The target was L-rhamnose mutarotase from a Christensenellaceae bacterium.

Target sequence: MKKRYCFVIEINEDQMEDYVALHKNPWPETLKGLKDAGADELVIYRYKNFSILFYECEDINKVYKLWGANETCPKWNERLKNAYKISPKIDGSGDVETLEKIFDLNQQLAGKLEPY

Starting nanobody, numbered sequentially along its chain: QVQLVESGGGLVQAGDSLRLSCAASGRTSRINAIAWFRQAPGKEREFVAAINWYLETTYYADSVRGRFTISKDNAKNTVNLRMNSLKSEDTAIYYCAAQLGAGPRGVAKEELYNYWGQGTQVTVSS

The two are predicted to dock like this:
Amino acid sequence: MKKRYCFVIEINEDQMEDYVALHKNPWPETLKGLKDAGADELVIYRYKNFSILFYECEDINKVYKLWGANETCPKWNERLKNAYKISPKIDGSGDVETLEKIFDLNQQLAGKLEPY
Amino acid sequence: QVQLVESGGGLVQAGDSLRLSCAASGRTSRINAIAWFRQAPGKEREFVAAINWYLETTYYADSVRGRFTISKDNAKNTVNLRMNSLKSEDTAIYYCAAQLGAGPRGVAKEELYNYWGQGTQVTVSS
């Protein structure tokens, strides 16, 4: 069953344009590696110095565990090591910290609405 | 922003081996690929070999495939070109060049290389 996850990575201000350029023209190896790891969708938006990532997948922790085992992962992380203001845990070493979901329209509609 | 310094050129006999080195310094984090190009007297500069900086995938011109090996020494930020079975046709000035940017690009296209070394002479006598 697919779930939706969101998280945010702060990017160093002087690295943001390079970060964006790389994600607009990424390595095919990274794309294949993430897809093989079970990322059904990954969409990234930029807001100021923040990278906002939306995943659809069955289990985000499994995705990052499998991605972290892929030989491309450490090379991709090395290419981006100066971009991150705080290095994210995206190497499979621990649980990925995602944003709290506070509203889901279809989930609310599928549940029992409270009477007025 | 990137400086490249070649070393290892010289005079050798046909059949010998030689190792060229390209030391990269400065803002190397944005390097996409390092390549070797060469220019023989009276000829246009031609592609020899390239290596992706991070992926370390290697690329070779047909004329050197199987004889030359390009590799990267991450501890020293150097790219080496080991040239085996040298021929007189390999005589040239060898240039190291750095391609900056993001993602896949043409590694054999000299116009896409942003920084160049001064070159090192390789002379192969018969």
């Amino acid at each position: 069953m697919k779930k939706r996850y969101c998280f945010v990575i702060e990017i160093n201000e002087d690295q943001m344009e390079d970060y964006v350029a790389l994600h607009k023209n990424p390595w095919p190896e990274t794309l294949k590696g993430l897809k093989d790891a079970g990322a059904d969708e990954l969409v990234i938006y930029r807001y100021k110095n923040f990278s906002i990532l939306f995943y659809e997948c069955e289990d985000i922790n499994k995705v990052y565990k499998l991605w972290g085992a892929n030989e491309t992962c450490p090379k991709w992380n090395e290419r981006l090591k100066n971009a991150y203001k705080i290095s994210p845990k995206i190497d499979g070493s621990g649980d990925v910290e995602t944003l709290e979901k506070i509203f889901d329209l279809n989930q609310q509609l599928a549940g029992k609405l409270e009477p007025y | 922003q990137v400086q490249l310094v070649e070393s290892g050129g010289g005079l050798v006999q046909a059949g010998d081996s030689l190792r060229l080195s390209c030391a990269a310094s400065g803002r190397t984090s944005r390097i996409n690929a390092i390549a070797w190009f060469r220019q023989a007297p009276g000829k246009e500069r031609e592609f020899v070999a390239a290596i992706n900086w991070y992926l370390e995938t290697t690329y070779y011109a047909d004329s050197v495939r199987g004889r030359f090996t390009i590799s990267k020494d991450n501890a020293k930020n150097t790219v080496n070109l080991r040239m085996n079975s040298l021929k007189s046709e390999d005589t040239a000035i060898y240039y190291c060049a750095a391609q900056l940017g993001a993602g896949p690009r043409g590694v054999a296209k000299e116009e896409l290389y942003n920084y160049w070394g001064q070159g090192t002479q390789v002379t192969v006598s018969s």

Every structure and outcome here was predicted, and none was measured.

The first variant, p.Ser29Tyr/p.Leu55Phe/p.Pro104Ser, scored about level with the starting nanobody, which remained the parent sequence, the best design so far and the basis for further replacements. In the binder's CDR1 loop, Ser29 had only grazed the target, whereas Tyr29 hydrogen-bonded to target Gln15 and lay against Lys81 and Asn82. In CDR2, Phe55 added packing on target Thr72 and Lys75 but lost a backbone hydrogen bond to the latter. In CDR3, Ser104 gave up proline's contacts with target Asn25, Trp27 and Pro28. Gains and losses may have cancelled.

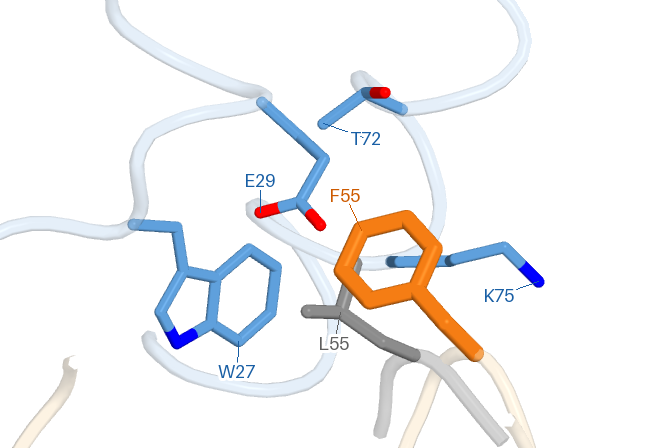
The p.Leu55Phe replacement, with the old side chain gray, the new one orange, and target Trp27, Glu29, Thr72 and Lys75 blue. Here and below, any dashes link polar atoms that lie close in one sampled model; some don't hold up in repeat predictions, and the text doesn't count them.

With p.Ser29Asn/p.Pro104Arg, predicted affinity decreased. The binder could not be placed reliably on the target, so its new contacts were unknown. Exchanging a rigid proline for a long, charged arginine may have disturbed the fit against target Trp27 and Pro28, though neither replacement was tested alone.

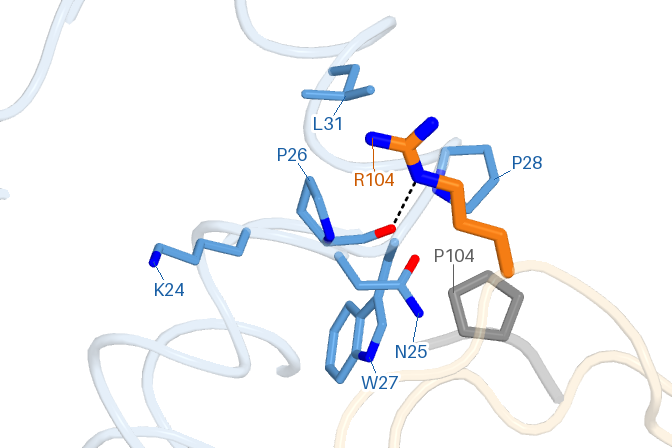
The p.Pro104Arg replacement beside target Asn25, Pro26, Trp27 and Pro28.

The variant p.Leu55His/p.Gly103Met scored below the parent sequence and gave no trustworthy model of the complex. Binder Leu55 had rested on target Trp27 and Glu29, while Gly103 had brushed target Leu22, Asn25 and Trp27. Either histidine's greater polarity or methionine's added bulk could have been responsible.

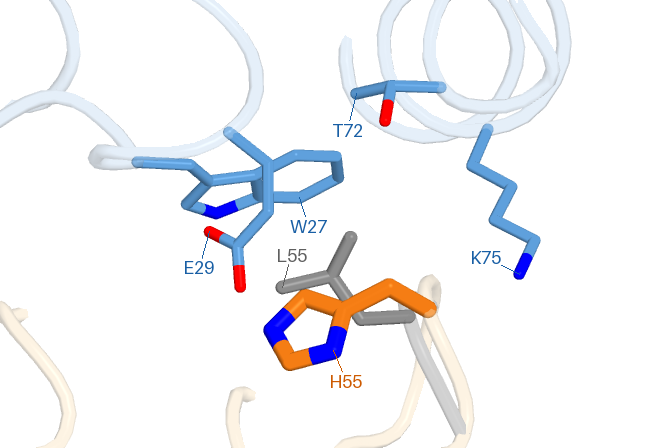
The p.Leu55His replacement laid onto the parent's pose, near target Trp27, Glu29, Thr72 and Lys75.

Predicted affinity was lower for p.Arg30Tyr/p.Pro104Ala, and its binding geometry was uncertain. Binder Arg30, in CDR1, had formed a salt bridge with target Asp18, which a neutral tyrosine could not reproduce. Alanine also offered less packing surface than proline and less restraint on the loop, so both replacements were plausible causes.

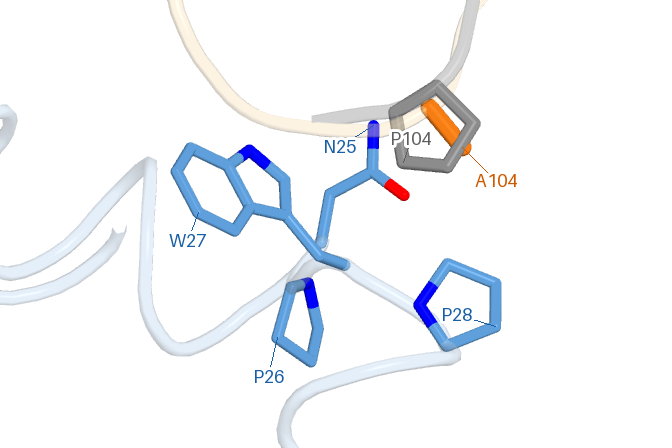
The p.Pro104Ala replacement with target Asn25, Pro26, Trp27 and Pro28.

The pair p.Tyr54Phe/p.Pro104Ala scored below the parent sequence. Binder Tyr54, in CDR2, had packed against target Trp27, Glu78 and Arg79, and phenylalanine kept its ring while removing the hydroxyl. Without a dependable structure or separate tests, that small change could not be disentangled from the loss of proline.

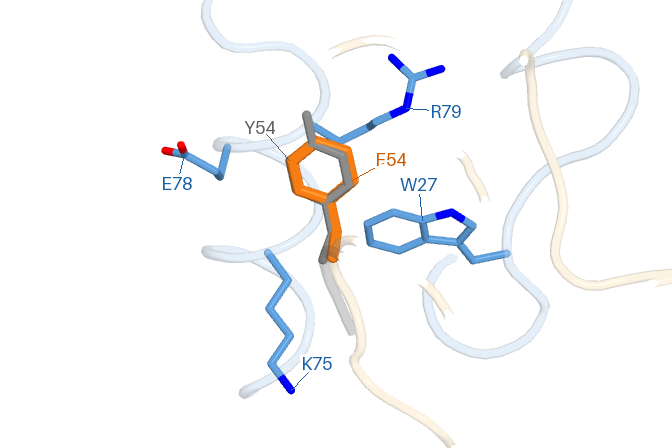
The p.Tyr54Phe replacement among target Trp27, Lys75, Glu78 and Arg79.

For p.Tyr54Phe/p.Gly103Leu, predicted affinity decreased, and no convincing bound arrangement emerged. The variant removed the same hydroxyl and put a branched side chain where glycine had skimmed the target. Because Phe54 again came with a second replacement, the hydroxyl's importance remained unsettled.

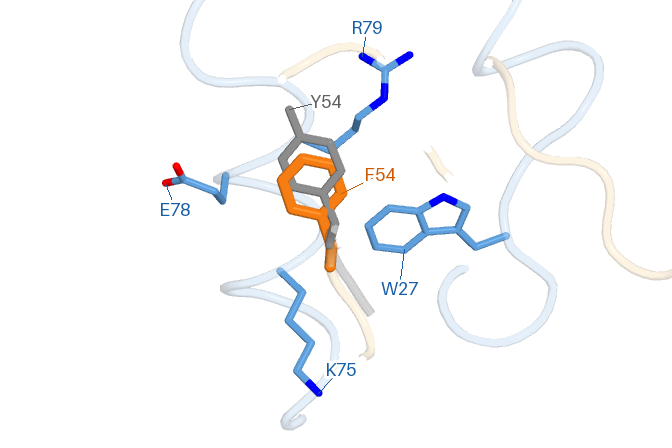
Target Trp27, Lys75, Glu78 and Arg79 around the p.Tyr54Phe replacement.

The CDR3 variant p.Ala102Leu/p.Pro104Tyr had lower predicted affinity than the parent sequence. Binder Ala102 had sat against target Ala21 and Leu22 and made a backbone hydrogen bond to target Asn25, as had binder Pro104. Enlarging both side chains may have crowded this closely fitted stretch, but the model was too uncertain to show it.

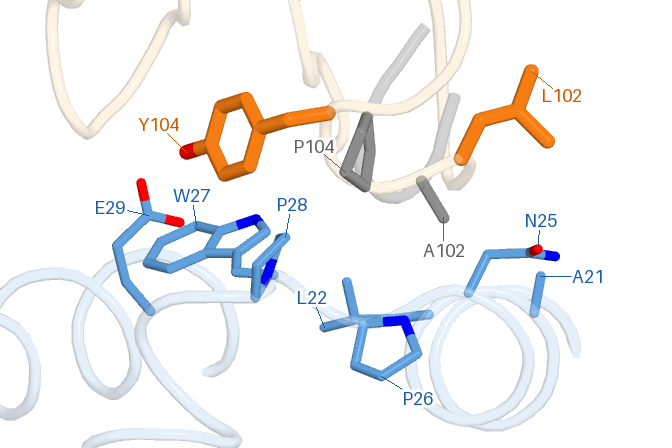
The p.Ala102Leu/p.Pro104Tyr replacements near target Ala21, Leu22, Asn25, Trp27 and Pro28.

On its own, p.Gly103Leu scored below the parent sequence. Its position on the target was unresolved, but the loss could be assigned to a single replacement. Although binder Gly103 had made little contact, it may have let CDR3 lie close to target Asn25 and Trp27, or adopt a backbone shape that other residues find costly.

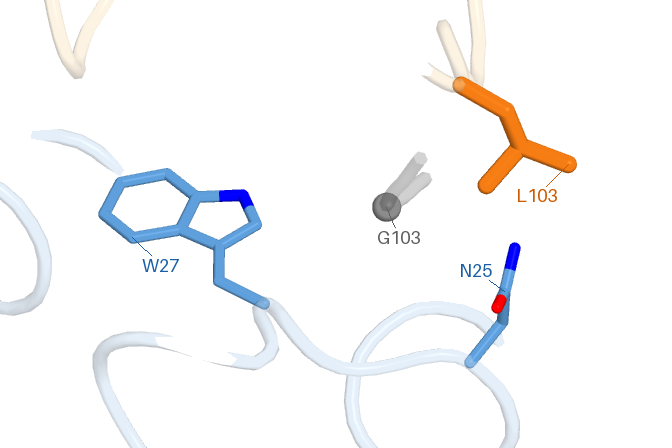
The p.Gly103Leu replacement laid onto the parent's pose, beside target Asn25 and Trp27.

Predicted affinity decreased with p.Leu55Ile/p.Gly103Thr, for which no reliable contacts could be read. Both new side chains branched next to the backbone, a feature that restricts the shapes a loop can take. The result fitted a preference for glycine at binder position 103, although altered packing at position 55 could also have contributed.

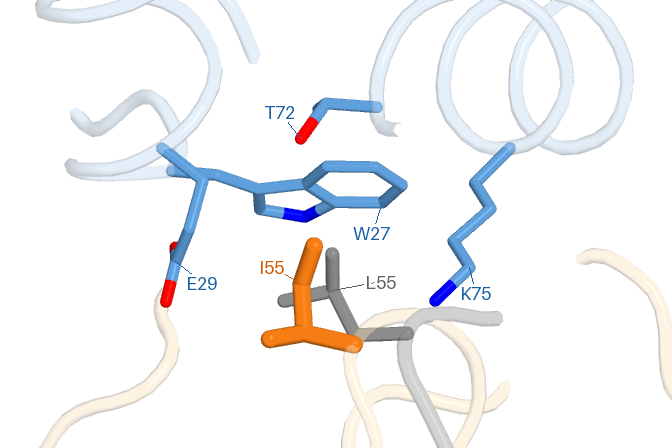
The p.Leu55Ile replacement with target Trp27, Glu29, Thr72 and Lys75.

With p.Asn32Asp, predicted affinity increased, and this variant became the parent sequence. Binder Asn32, in CDR1, had made no lasting contact. Asp32 hydrogen-bonded to target Trp27 and lay against target Arg79, forming a salt bridge with it. Aspartate is almost the same size as asparagine, so the benefit probably came from placing a negative charge beside the arginine. The binder also shifted on the target. Its Thr57 gained a hydrogen bond to target Glu29, its Leu55 traded a backbone hydrogen bond for packing on target Thr72 and Lys75, and its Ala102 lost packing on target Ala21 and Leu22.

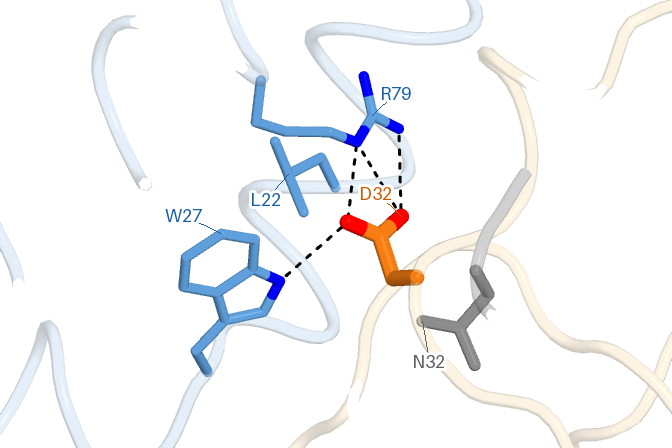
The p.Asn32Asp replacement near target Leu22, Trp27 and Arg79.

The single replacement p.Arg30Ser scored far below the new parent sequence. Binder Arg30 had still been supplying the salt bridge to target Asp18, and a short, neutral serine could not do so. The variant had no credible bound structure, but leaving that acidic residue without a positive partner was a likely cause.

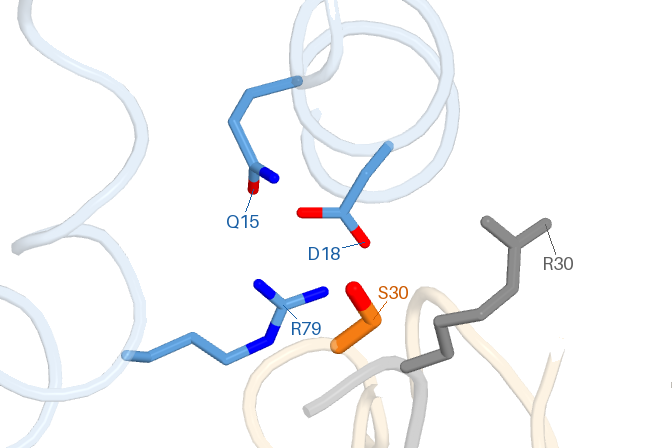
The p.Arg30Ser replacement with target Gln15, Asp18 and Arg79.

Predicted affinity was much lower for p.Asp32Asn/p.Asn52Met, and the binder's placement was doubtful. Restoring asparagine at position 32 removed the charge that had paired with target Arg79, which probably accounted for part of the loss. In CDR2, methionine added bulk where Asn52 had only brushed target Trp27, and its share could not be separated out.

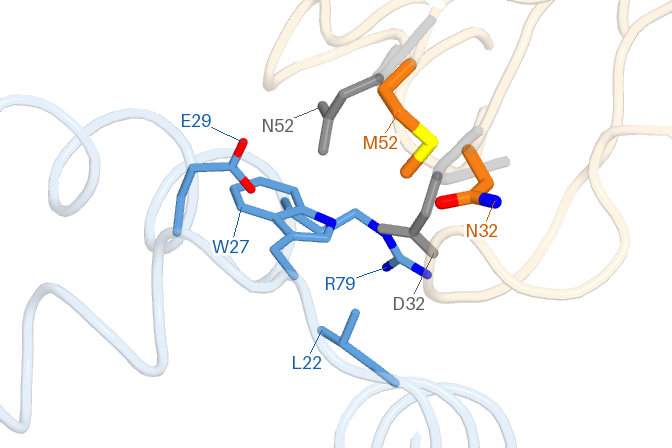
The p.Asp32Asn/p.Asn52Met replacements among target Leu22, Trp27, Glu29 and Arg79.

The variant p.Arg30Ser/p.Asn52His/p.Leu100Arg scored above the parent sequence, and all three replacements were carried forward. In CDR3, binder Leu100 had rested on target Asp18, Ala21 and Leu22. Arg100 formed a salt bridge with Asp18 while keeping the packing on Ala21 and a backbone hydrogen bond to target Asn25. Binder Ser30 now hydrogen-bonded to the same aspartate, and binder His52 both packed against target Trp27 and hydrogen-bonded to it. Elsewhere, binder Arg27 gained a hydrogen bond to the backbone of target Asp14, while hydrogen bonds to target Pro26 and Glu29 and packing on Thr72 were lost.

Ser30 had been very costly alone, so its acceptance here suggested that Arg100 had taken over as the positive partner of target Asp18 from a different loop. Even so, the gain could not be credited to any one of the three.

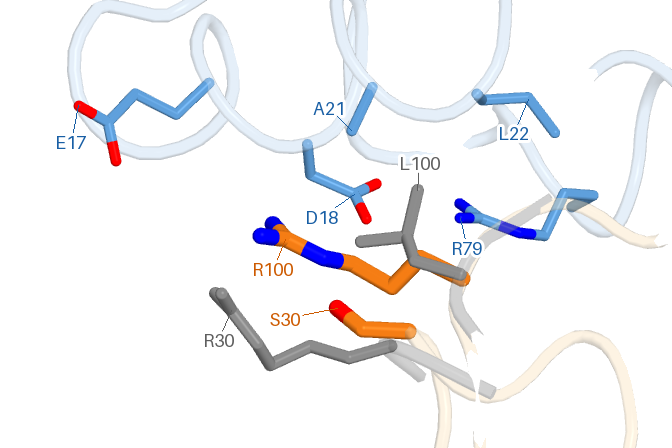
The p.Arg30Ser/p.Leu100Arg replacements near target Glu17, Asp18, Ala21, Leu22 and Arg79.

For p.Arg105Lys/p.Ala108Thr, predicted affinity was higher, and both replacements entered the parent sequence. One kept a positive charge and the other added a small polar group. Neither CDR3 position made a stable contact with the target before or after, so the contacts did not explain the gain.

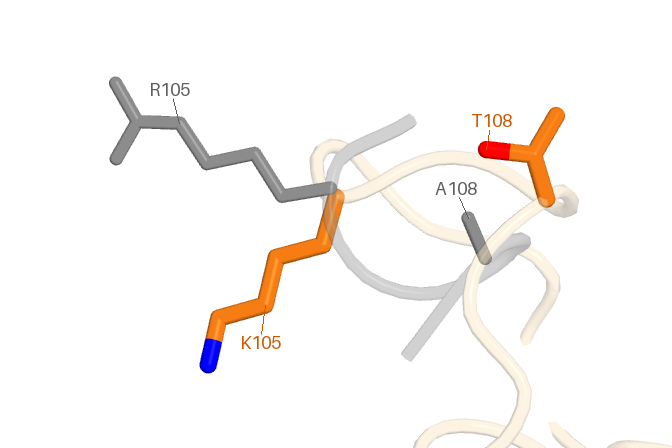
The p.Arg105Lys/p.Ala108Thr replacements, with no target residue near enough to be drawn.

Predicted affinity decreased sharply with p.Arg100Asn. Binder Asn100 kept the backbone hydrogen bond to target Asn25, but it offered target Asp18 only a hydrogen bond in place of the salt bridge and no longer lay against target Ala21. A new backbone hydrogen bond from binder Ala102 to target Asn25, and packing of binder Pro104 on target Pro28, did not compensate. As with the lone p.Arg30Ser, the result suggested that neutral polar groups were a poor substitute for a positive charge at Asp18.

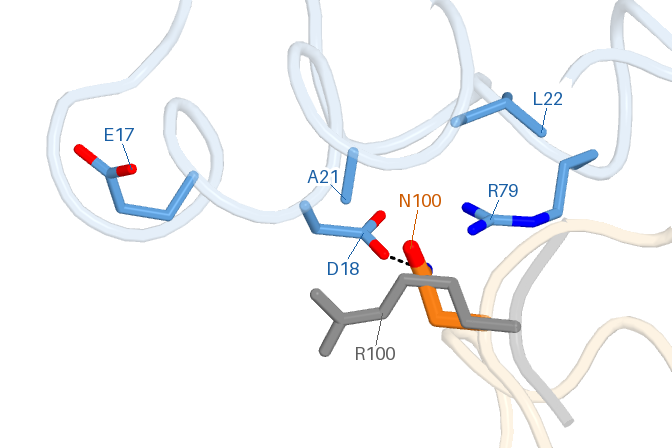
Target Glu17, Asp18, Ala21, Leu22 and Arg79 around the p.Arg100Asn replacement.

The combination p.Asp32Ser/p.Tyr54Gly/p.Gly101Ser scored far below the parent sequence. Binder Ser32 hydrogen-bonded to target Trp27 and Arg79 but could not keep the salt bridge, and Gly54 lost all the packing that tyrosine had made on target Trp27, Glu78 and Arg79. In CDR3, Ser101 engaged target Asn25 and Trp27 more closely than glycine had. Meanwhile, binder Ser30 and Arg100 lost their bonds to target Asp18 and made backbone hydrogen bonds to target Arg79 instead. Losing both salt bridges and an aromatic ring probably outweighed the new hydrogen bonds, though the blame could not be divided.

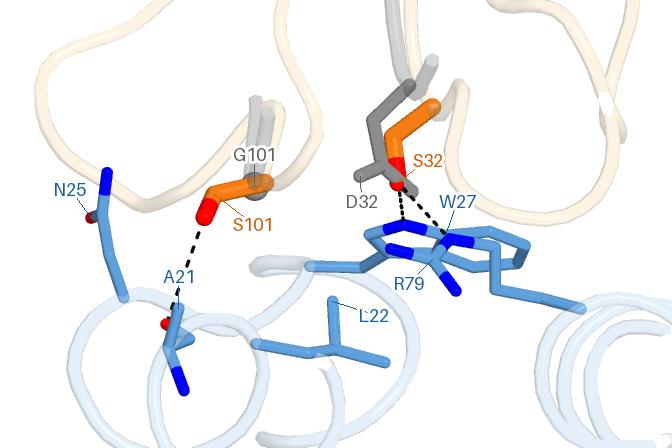
The p.Asp32Ser/p.Gly101Ser replacements with target Ala21, Leu22, Asn25, Trp27 and Arg79.

With p.Tyr54Trp/p.Leu55Phe/p.Gly103Asn, predicted affinity was much lower. Binder Trp54 touched the same target residues as tyrosine had, Phe55 additionally reached target Thr72, and Asn103 made backbone hydrogen bonds to target Asn25 and Pro26. Further contacts appeared nearby, including a hydrogen bond from binder His52 to target Glu29, so the contacts did not account for the drop. Strain from the larger rings or from losing Gly103 was possible, and the latter agreed with every earlier variant that had replaced this glycine.

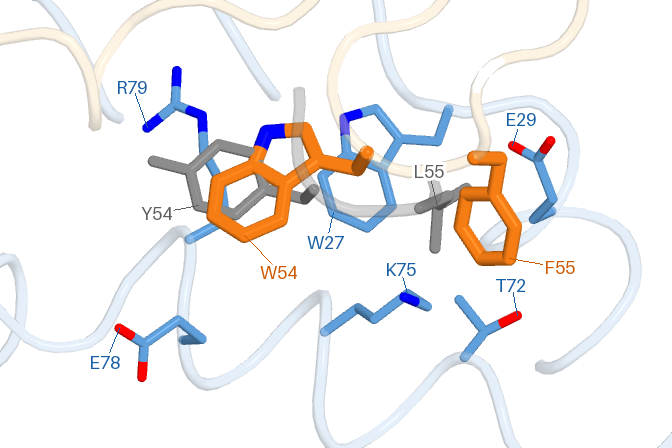
The p.Tyr54Trp/p.Leu55Phe replacements among target Trp27, Glu29, Thr72, Lys75, Glu78 and Arg79.

The variant p.Tyr54Ser scored below the parent sequence. Binder Ser54 still touched target Trp27 but no longer reached target Glu78 or Arg79. Serine kept a hydroxyl while lacking the ring, so this single replacement suggested that tyrosine's reach and broad surface against the target helix were what mattered.

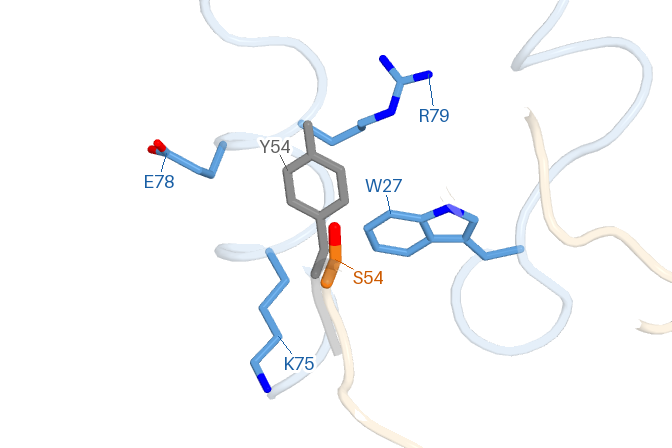
The p.Tyr54Ser replacement beside target Trp27, Lys75, Glu78 and Arg79.

The best design overall carried p.Arg30Ser/p.Asn32Asp/p.Asn52His/p.Leu100Arg/p.Arg105Lys/p.Ala108Thr. It scored far above the starting nanobody, and its interface was predicted with moderate confidence.

Final sequence: QVQLVESGGGLVQAGDSLRLSCAASGRTSSIDAIAWFRQAPGKEREFVAAIHWYLETTYYADSVRGRFTISKDNAKNTVNLRMNSLKSEDTAIYYCAAQRGAGPKGVTKEELYNYWGQGTQVTVSS

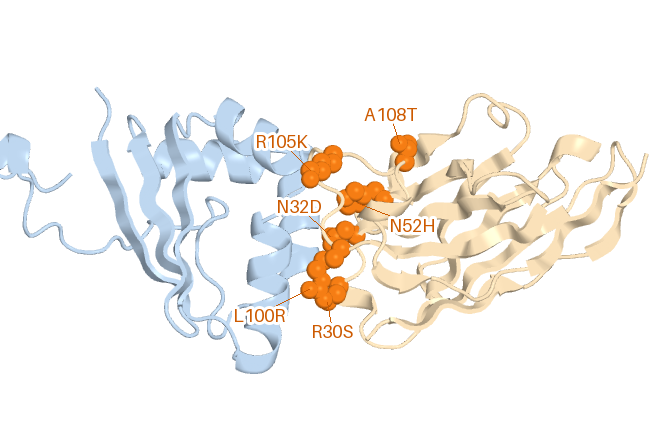
The whole final complex, with the target pale blue, the binder pale orange, and the side chains that differ from the start as orange spheres.

The predictions favored a binder that met two charged target residues with opposite charges. Aspartate at binder position 32 paired with target Arg79 and also hydrogen-bonded to target Trp27. Target Asp18 was best served by an arginine, supplied first from binder position 30 and finally from position 100, with Ser30 adding a hydrogen bond. Around target Trp27, the favored design packed histidine at binder position 52, tyrosine at 54 and leucine at 55, although only the tyrosine was tested alone. It also carried Lys105 and Thr108, which helped as a pair for no visible reason.

The predictions weighed against leaving target Asp18 or Arg79 with only neutral partners, shrinking binder Tyr54, or giving binder Gly103 a side chain. They also leaned toward keeping binder Pro104, since no variant lacking it scored above its parent, though it was never replaced alone. Extra bulk and extra contacts were no guarantee of higher predicted affinity, and the favored arrangement combined both salt bridges and packing around target Trp27 with compact residues at binder positions 102 to 104.